# Editing a nanobody against a bacterial monooxygenase

A helix-borne tyrosine marks the binding site on this bacterial monooxygenase, and side chains from two nanobody loops gather around it. The reported structures and changes in binding are computational predictions, not observations.

Target sequence: MILISMIQNPPESAKEMVKRSMQMPRLPEFIKTRGPYVASVVGEGIKTLTVYDFEDSKYGEAMKHIGKSLGAFHEVPGFTYSIGVWFRAKDAYEAFGVI

Starting nanobody: QVQLVESGGGLVQPGGSLRLSCAASGSTSSIFDMGWYRQAPGEQRESVASMFDNGYAYYADSVKGRFTISRDNAKNTVALQMNSLKPEDTAVYYCHAFVHTRGRLGSYWGQGTQVTVSS

Here is the predicted structure of the unmutated complex.
């Protein structure tokens, strides 16, 4: 299963965001991560993208850890997030009936 | 705040079927997923099935091909059709939802409904 998160904060919160991220425990080994990847977007602030890859059967356990990670930033001013389920192209095309 | 209300549990013989339903109410503006967990006596609570806002459905390996999850986003409801039930499916089934709220993903649980598979 592929989950992609995007978190966003204003530049004024960047030090607090880094502080909280450094205090977080490492994710279990079964959750493979890519990134985080960081961009500064004019008028939107700092965006951080993380890709999570884990076996579908571990969704419930994975979400306990990923959800807790997102919650660590809850009270940071201007913090927002998104998270979604993504497919590898092959799997998506089979599911959509294109191949 | 979100409240989840389950229905449809009961006693059934092996090979039988049940349909669980869960309705979400309250501040349901953005549900990320809705799904079902179960807990047998002496066991840890385990994920059974979840339906995401994009229509993707996850199933635990132990229920694939027997259980079907469906979600009505307009009504904020999720249903679990359980077919070919086995004694091993005996558990309390909990509805669960992750809900987007301001700056976090909220986790909400129903009260649970008992499913018993016994001859």
């Amino acid at each position: 299963m592929i989950l992609i998160s995007m978190i966003q904060n204003p530049p004024e919160s960047a030090k607090e965001m880094v502080k909280r991220s450094m205090q977080m425990p490492r994710l279990p080994e079964f959750i493979k991560t890519r990134g985080p990847y960081v961009a500064s977007v004019v008028g939107e602030g700092i965006k951080t993208l993380t890709v999570y890859d884990f076996e579908d059967s571990k969704y419930g356990e994975a979400m306990k850890h990923i959800g807790k990670s997102l919650g660590a930033f809850h009270e940071v001013p201007g913090f927002t997030y998104s998270i979604g389920v993504w497919f590898r192209a092959k799997d998506a095309y089979e599911a959509f009936g294109v191949i | 705040q979100v409240q989840l209300v389950e229905s449809g549990g009961g006693l059934v013989q092996p090979g039988g079927s049940l349909r669980l339903s869960c309705a979400a109410s309250g501040s349901t503006s953005s549900i990320f997923d809705m799904g079902w967990y179960r807990q047998a006596p002496g066991e840890q609570r385990e994920s059974v099935a979840s339906m995401f806002d994009n229509g993707y459905a996850y199933y635990a390996d132990s229920v694939k091909g027997r259980f079907t999850i469906s979600r009505d986003n307009a009504k904020n409801t999720v249903a679990l059709q359980m077919n070919s039930l086995k004694p091993e499916d005996t558990a309390v089934y909990y509805c669960h939802a992750f809900v987007h709220t301001r700056g976090r993903l909220g986790s909400y649980w129903g009260q649970g409904t008992q499913v018993t598979v016994s001859s």

Numbering is sequential along each chain, not by an antibody scheme. The helical tyrosine is target Tyr59, which hydrogen-bonds to binder Asp33 in CDR1 and packs against Ser50, Phe52 and Tyr58 in CDR2. CDR2 also covers the target's Met1, Asp56, Val85 and Phe87, while CDR3 reaches its Met63, His74 and Tyr81. Each trial edits the baseline, meaning the best design so far.

## Trial 1

With phenylalanine 98 to tyrosine, the binder likely ranks above the baseline, here the starting design. This CDR3 ring packs against Met63 on the target helix both before and after. The added hydroxyl makes no evident new bond, so the contacts leave the gain unexplained. Tyr98 is carried forward.

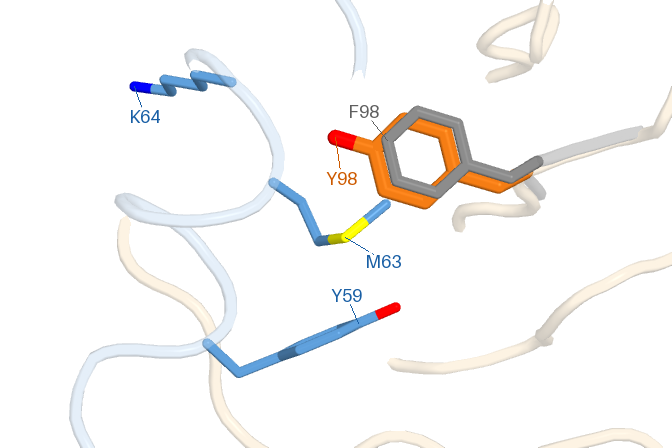
Phenylalanine 98 to tyrosine near Tyr59, Met63 and Lys64, with the old side chain gray, the new one orange and target residues blue. In every panel, a dashed line is a polar contact in that particular model; the text goes by what most predictions agree on, which may be fewer bonds.

## Trial 2

The variant with phenylalanine 32 to asparagine and tyrosine 98 to threonine is predicted to bind far less avidly than the baseline. The original rings lie against target Ile83 and Met63, respectively, and without them no reliable complex emerges. Small polar side chains probably cover these nonpolar residues poorly, though either edit could be responsible.

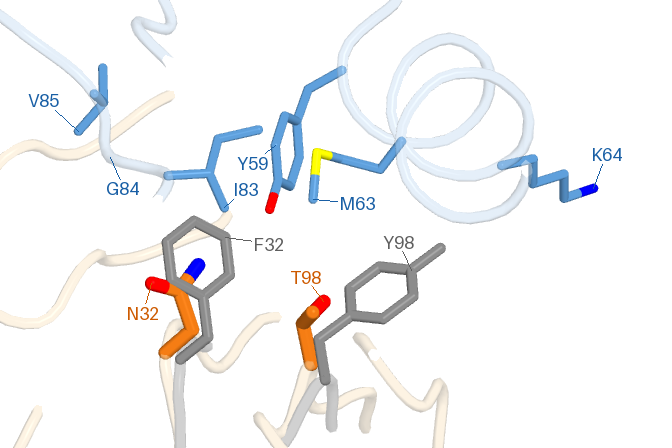
Phenylalanine 32 to asparagine and tyrosine 98 to threonine, with target Met63 and Ile83.

## Trial 3

Phenylalanine 52 to serine with tyrosine 56 to leucine gives a far weaker predicted hit than the baseline. Binder Phe52 normally touches target Met1, Tyr59 and Val85, while binder Tyr56 bonds to Asp56 and rests on Val85 and Phe87. The variant has no dependable placement, perhaps because CDR2 gives up so much nonpolar surface at once.

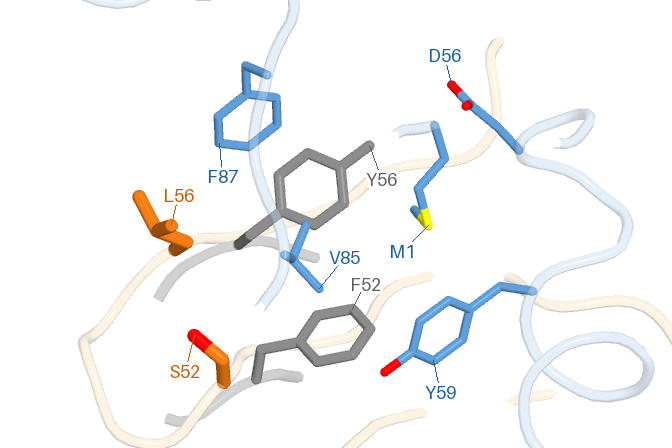
Phenylalanine 52 to serine and tyrosine 56 to leucine, with target Met1, Asp56, Tyr59, Val85 and Phe87.

## Trial 4

With phenylalanine 52 to leucine, the binder likely ranks alongside the baseline. Leucine keeps target Tyr59 and Val85 but releases Met1. Nearby, binder Tyr56 shifts from Val85 to Met1, Tyr58 leaves Met1 and Phe32 gains Met63. An aliphatic side chain appears sufficient here, but the edit is not retained.

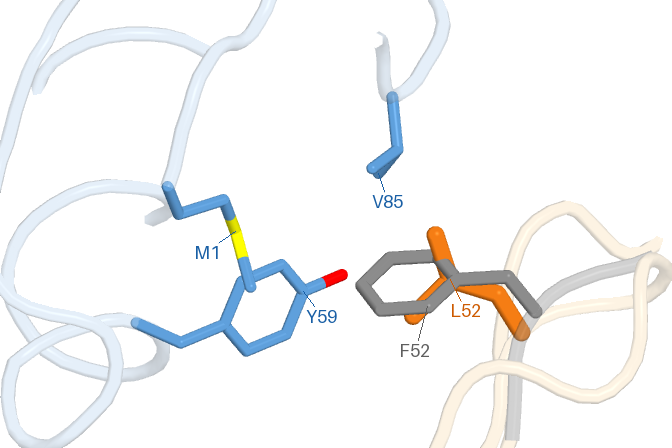
Phenylalanine 52 to leucine, with target Met1, Tyr59 and Val85.

## Trial 5

The variant with aspartate 33 to glutamine and histidine 100 to tryptophan is expected to bind much less avidly than the baseline. Binder Asp33 and His100 ordinarily hydrogen-bond to target Tyr59 and Tyr81, respectively. Larger replacements may spoil the geometry of those bonds, but the complex is too uncertain to show how.

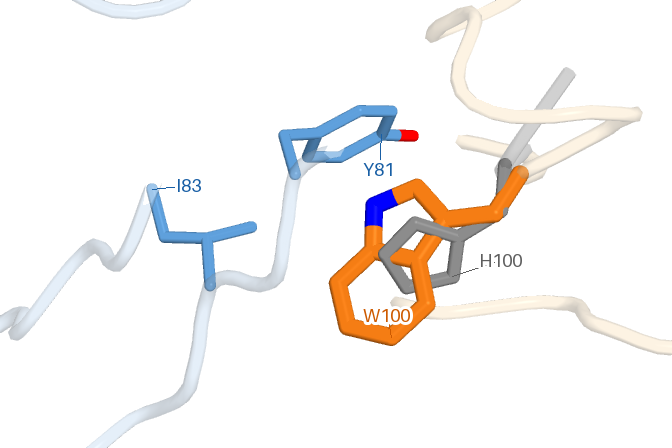
Histidine 100 to tryptophan, with the variant laid onto the earlier design's pose beside target Tyr81 and Ile83.

## Trial 6

Tyrosine 56 to methionine with leucine 105 to isoleucine yields a weaker predicted hit than the baseline. Methionine keeps target Phe87 and reaches Ala92 and Phe96, but loses Val85 and the bond to Asp56. In CDR3, isoleucine adds target Leu70 and Ile83 to leucine's Tyr81 contact. Touching more residues does not ensure a better fit.

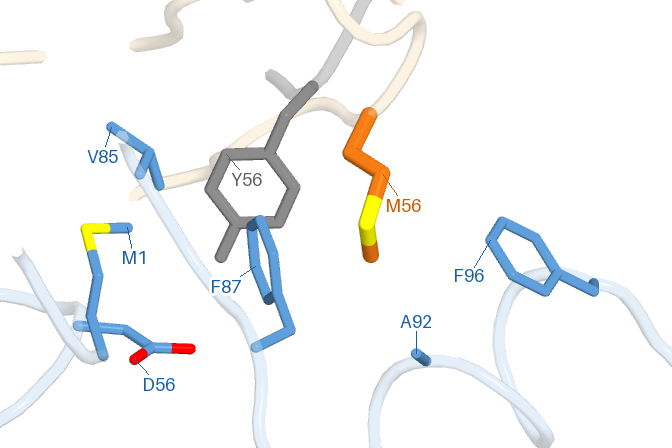
Tyrosine 56 to methionine, with target Asp56, Val85, Phe87, Ala92 and Phe96.

## Trial 7

With glycine 103 to leucine and leucine 105 to arginine, the binder likely ranks below the baseline. Gly103 only grazes the target, and its replacement finds no lasting contact. Arg105 trades packing on target Tyr81 for packing and a backbone bond at Gly67, while binder Arg104 loses both His74 and Tyr81. A loosened hold by CDR3 plausibly explains the decline.

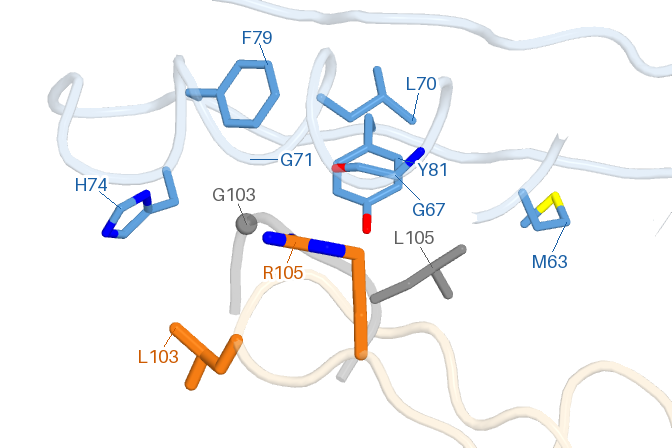
Glycine 103 to leucine and leucine 105 to arginine, with target Gly67, His74 and Tyr81.

## Trial 8

The variant with phenylalanine 32 to tyrosine and leucine 105 to isoleucine is predicted to bind less avidly than the baseline. Tyr32 leaves target Ile83 for Gly84 and bonds to the Val85 backbone. Ile105 again touches target Leu70, Tyr81 and Ile83, and bonds to Tyr81 through its backbone. The new bonds bring no net benefit, and neither edit can be singled out.

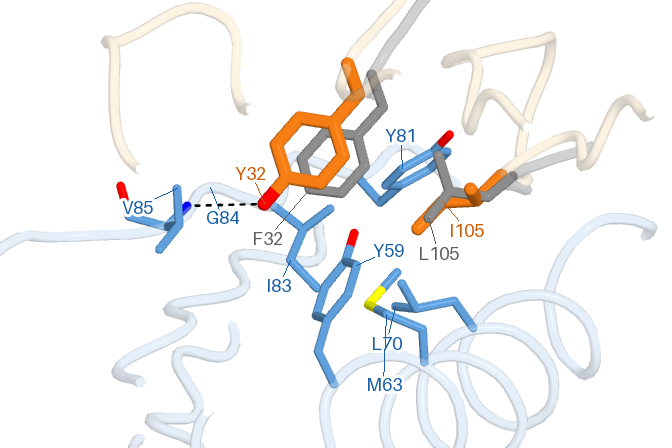
Phenylalanine 32 to tyrosine and leucine 105 to isoleucine, with target Leu70, Tyr81, Ile83, Gly84 and Val85.

## Trial 9

Phenylalanine 32 to isoleucine with leucine 105 to arginine makes a far weaker predicted hit than the baseline. The original side chains cover target Ile83 and Tyr81, and the variant lacks a credible binding position. Losing a flat ring while adding a charge may disturb the nonpolar packing along this strand.

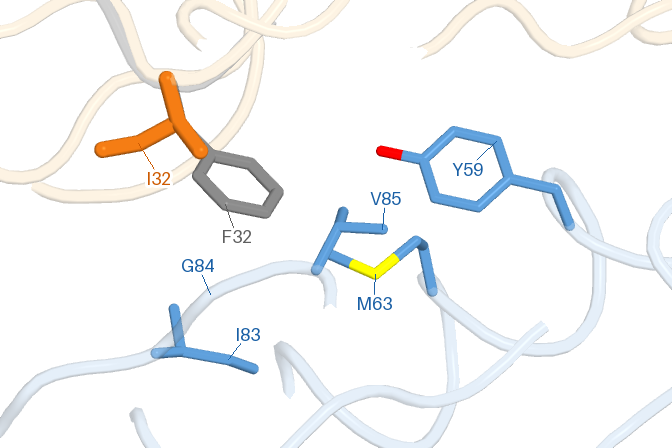
Phenylalanine 32 to isoleucine, with the variant laid onto the earlier design's pose beside target Met63, Ile83 and Gly84.

## Trial 10

With aspartate 33 to leucine and tyrosine 98 to leucine, the binder likely ranks far below the baseline. Leucine cannot reproduce the Asp33 bond to target Tyr59, nor offer a ring to target Met63 as Tyr98 does. Either loss could explain why no trustworthy complex forms.

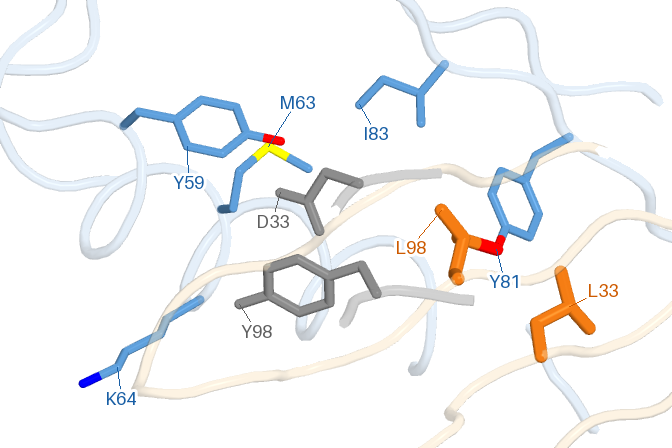
Aspartate 33 to leucine and tyrosine 98 to leucine, with target Tyr59 and Met63.

## Trial 11

The variant with phenylalanine 32 to tyrosine and aspartate 33 to serine is expected to bind far less avidly than the baseline. These edits alter the CDR1 partners of target Ile83 and Tyr59, and the placement becomes uncertain. Tyr32 allows a defined complex in trial 8, so suspicion falls on serine, which is shorter than aspartate and uncharged.

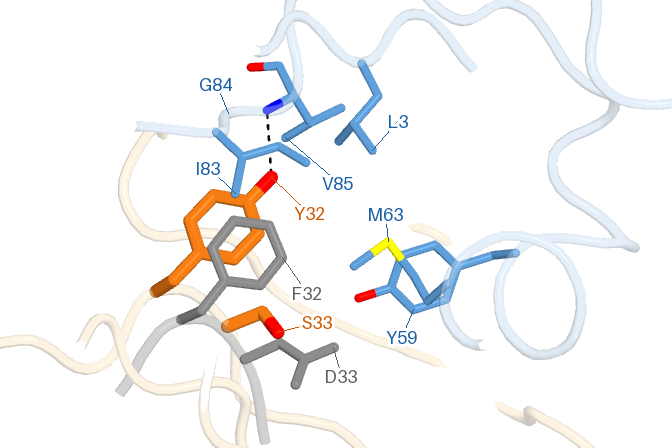
Phenylalanine 32 to tyrosine and aspartate 33 to serine, with target Tyr59, Ile83 and Val85.

## Trial 12

Phenylalanine 52 to tyrosine gives a weaker predicted hit than the baseline. The ring keeps target Val85 but loses Met1 and Tyr59, and new contacts from binder Phe32 to Met63 and Tyr98 to the Lys64 backbone do not compensate. Since leucine is tolerated, the hydroxyl's polarity or extra length probably suits this nonpolar spot poorly.

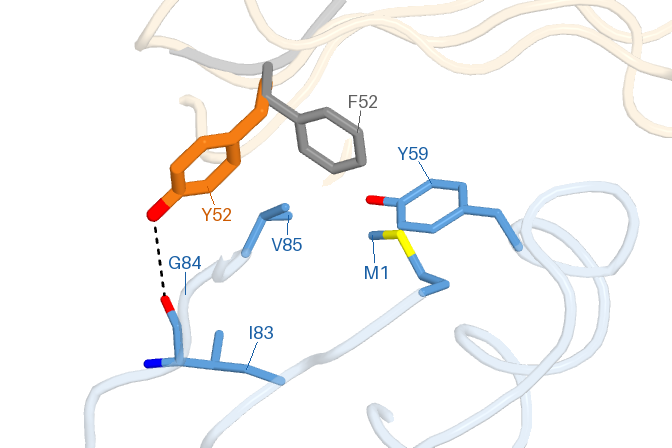
Phenylalanine 52 to tyrosine, with target Met1, Tyr59 and Val85.

## Trial 13

With tyrosine 56 to lysine and arginine 102 to proline, the binder likely ranks level with the baseline. Lysine loses the bond to target Asp56 but still lies against Val85 and Phe87, presumably through its hydrocarbon stem. Proline, like arginine, only brushes target His74, and binder Thr101 gains a backbone bond to Tyr81. The Asp56 bond seems dispensable in this setting. Neither edit is kept.

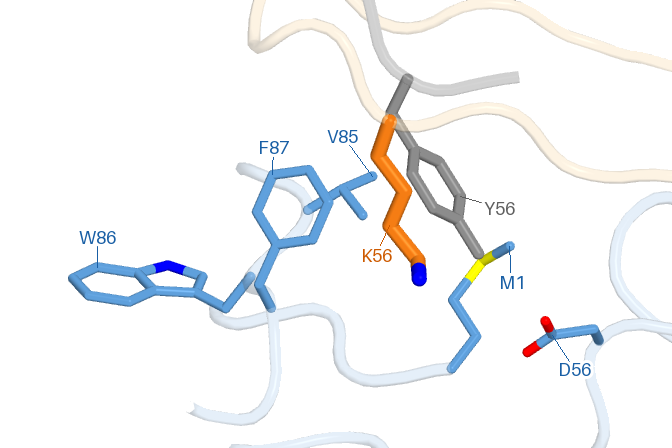
Tyrosine 56 to lysine, with target Asp56, Val85 and Phe87.

## Trial 14

The variant with phenylalanine 52 to tyrosine and arginine 102 to histidine is predicted to bind less avidly than the baseline. Here Tyr52 retains target Met1, Tyr59 and Val85, while His102 loses arginine's faint contact with His74. The contacts explain little, but the result agrees with the cost of Tyr52 alone.

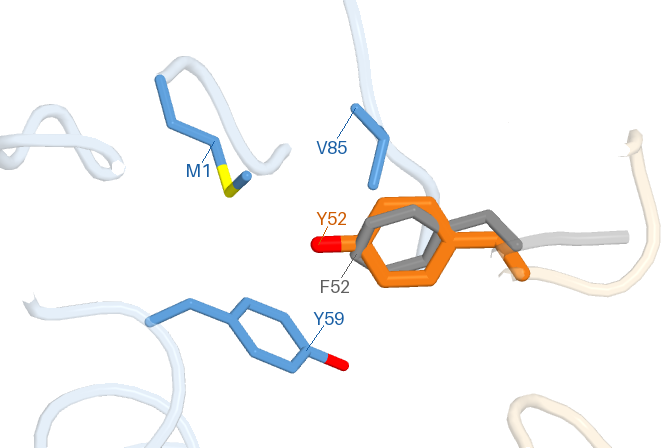
Phenylalanine 52 to tyrosine, with target Met1, Tyr59 and Val85.

## Trial 15

Phenylalanine 52 to tyrosine with tyrosine 56 to leucine produces a far weaker predicted hit than the baseline, and no well-defined complex. Both original rings rest on target Val85. The drop exceeds that for Tyr52 alone, suggesting that Leu56 adds to the damage, perhaps because its short, branched chain spans target Val85 and Phe87 poorly.

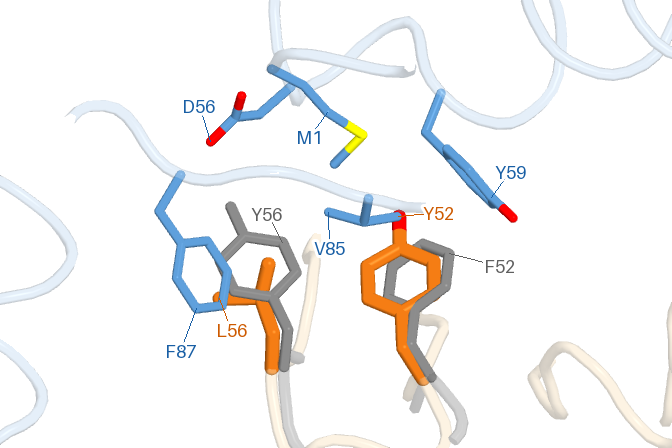
Phenylalanine 52 to tyrosine and tyrosine 56 to leucine, with target Asp56, Tyr59, Val85 and Phe87.

## Trial 16

With histidine 100 to phenylalanine and arginine 104 to histidine, the binder likely ranks far below the baseline. Phenylalanine cannot make the His100 bond to target Tyr81, and histidine lacks the reach of Arg104, which lies against target His74. With no reliable structure, the two effects cannot be separated.

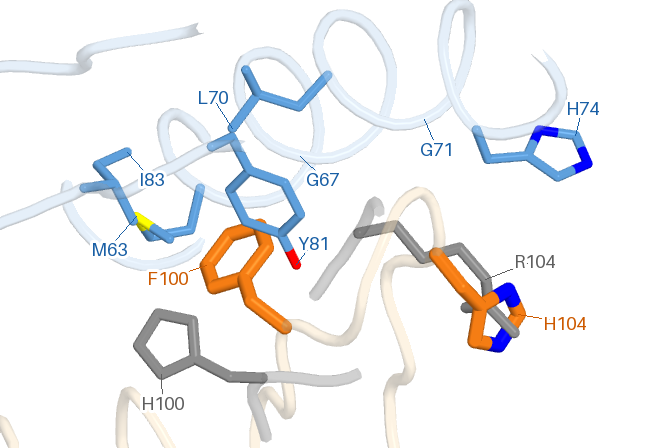
Histidine 100 to phenylalanine and arginine 104 to histidine, with target His74 and Tyr81.

## Trial 17

The variant with phenylalanine 52 to valine and tyrosine 58 to phenylalanine is predicted to bind more avidly than the baseline. Valine keeps target Tyr59 and Val85 but releases Met1. Phe58 loses target Ser57, including the bond to its backbone, yet keeps Met1, Asp56 and Tyr59 and gains Val85. Binder Phe32 also picks up Met63. The smaller valine may let the neighboring ring settle closer, and both edits are carried forward.

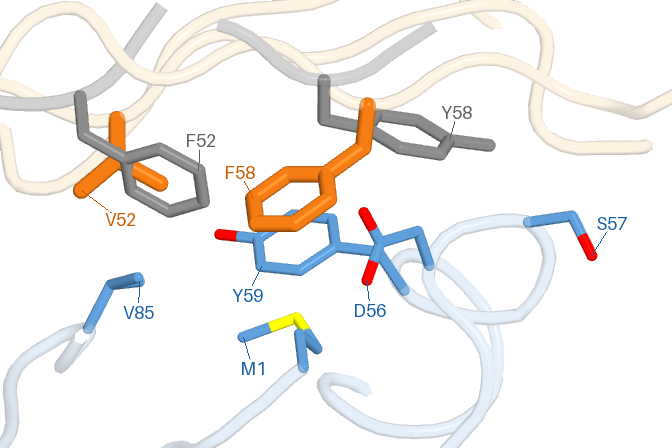
Phenylalanine 52 to valine and tyrosine 58 to phenylalanine, with target Met1, Ser57, Tyr59 and Val85.

## Trial 18

Phenylalanine 58 to methionine with arginine 102 to lysine gives a stronger predicted hit than the new baseline. Methionine retains target Met1, Asp56 and Tyr59 but not Val85, while lysine remains at the fringe of His74. Binder Tyr56 gains packing on Met1 and Asp56, Leu105 gains Ile83, and Phe32 leaves Gly84. A flexible methionine may ease local packing, although its effect is not isolated. Both edits are kept.

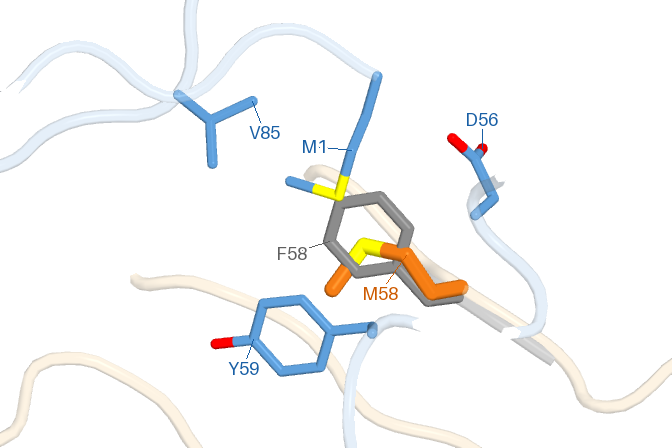
Phenylalanine 58 to methionine, with target Met1, Asp56, Tyr59 and Val85.

## Trial 19

With histidine 100 to tyrosine and glycine 103 to arginine, the binder likely ranks below the baseline. Tyr100 packs on target Tyr81 and Ile83 but loses histidine's hydrogen bond, although binder Thr101 gains a backbone bond to Tyr81. Arg103 engages target His74 and bonds to its backbone, while binder Arg104 loses that residue. The new arginine seems to displace a contact rather than add one.

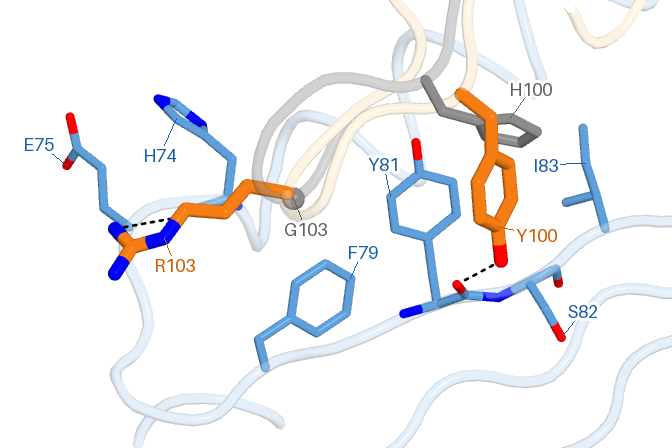
Histidine 100 to tyrosine and glycine 103 to arginine, with target His74, Tyr81 and Ile83.

## What the target wants

The best design comes from trial 18 and carries Val52, Met58, Tyr98 and Lys102. It has a confidently modelled interface and is predicted to bind far better than the starting nanobody.

Final nanobody: QVQLVESGGGLVQPGGSLRLSCAASGSTSSIFDMGWYRQAPGEQRESVASMVDNGYAMYADSVKGRFTISRDNAKNTVALQMNSLKPEDTAVYYCHAYVHTKGRLGSYWGQGTQVTVSS

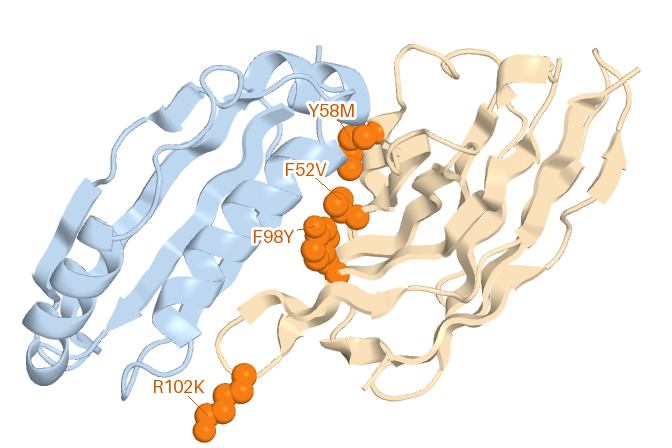
The whole final complex, with the target pale blue, the binder pale orange and side chains that differ from the start as orange spheres.

The predictions favor polar partners for the target's two interface tyrosines: binder Asp33 for Tyr59 and His100 for Tyr81. They also favor rings at binder positions 32 and 98, with phenylalanine on target Ile83 and Met63, and tyrosine on Met63. In CDR3, Arg104 holds target His74 and Leu105 covers Tyr81 and Ile83. Every replacement of Phe32, Asp33, His100, Arg104 or Leu105 comes with a predicted loss, though always alongside a second edit.

CDR2 appears more adaptable. The predictions favor compact, nonpolar valine at position 52 together with methionine at 58, around target Met1, Tyr59 and Val85. Position 56 seems to need a side chain that spans target Val85 and Phe87, as tyrosine and lysine do, while the unedited Asn54 bonds to the Val85 backbone. Position 102 is peripheral.

The clearest thing to avoid is tyrosine at binder position 52. On evidence from paired edits, the predictions also disfavor leucine at 56, loss of the ring at 98, arginine at 105 and bulky replacements for Gly103.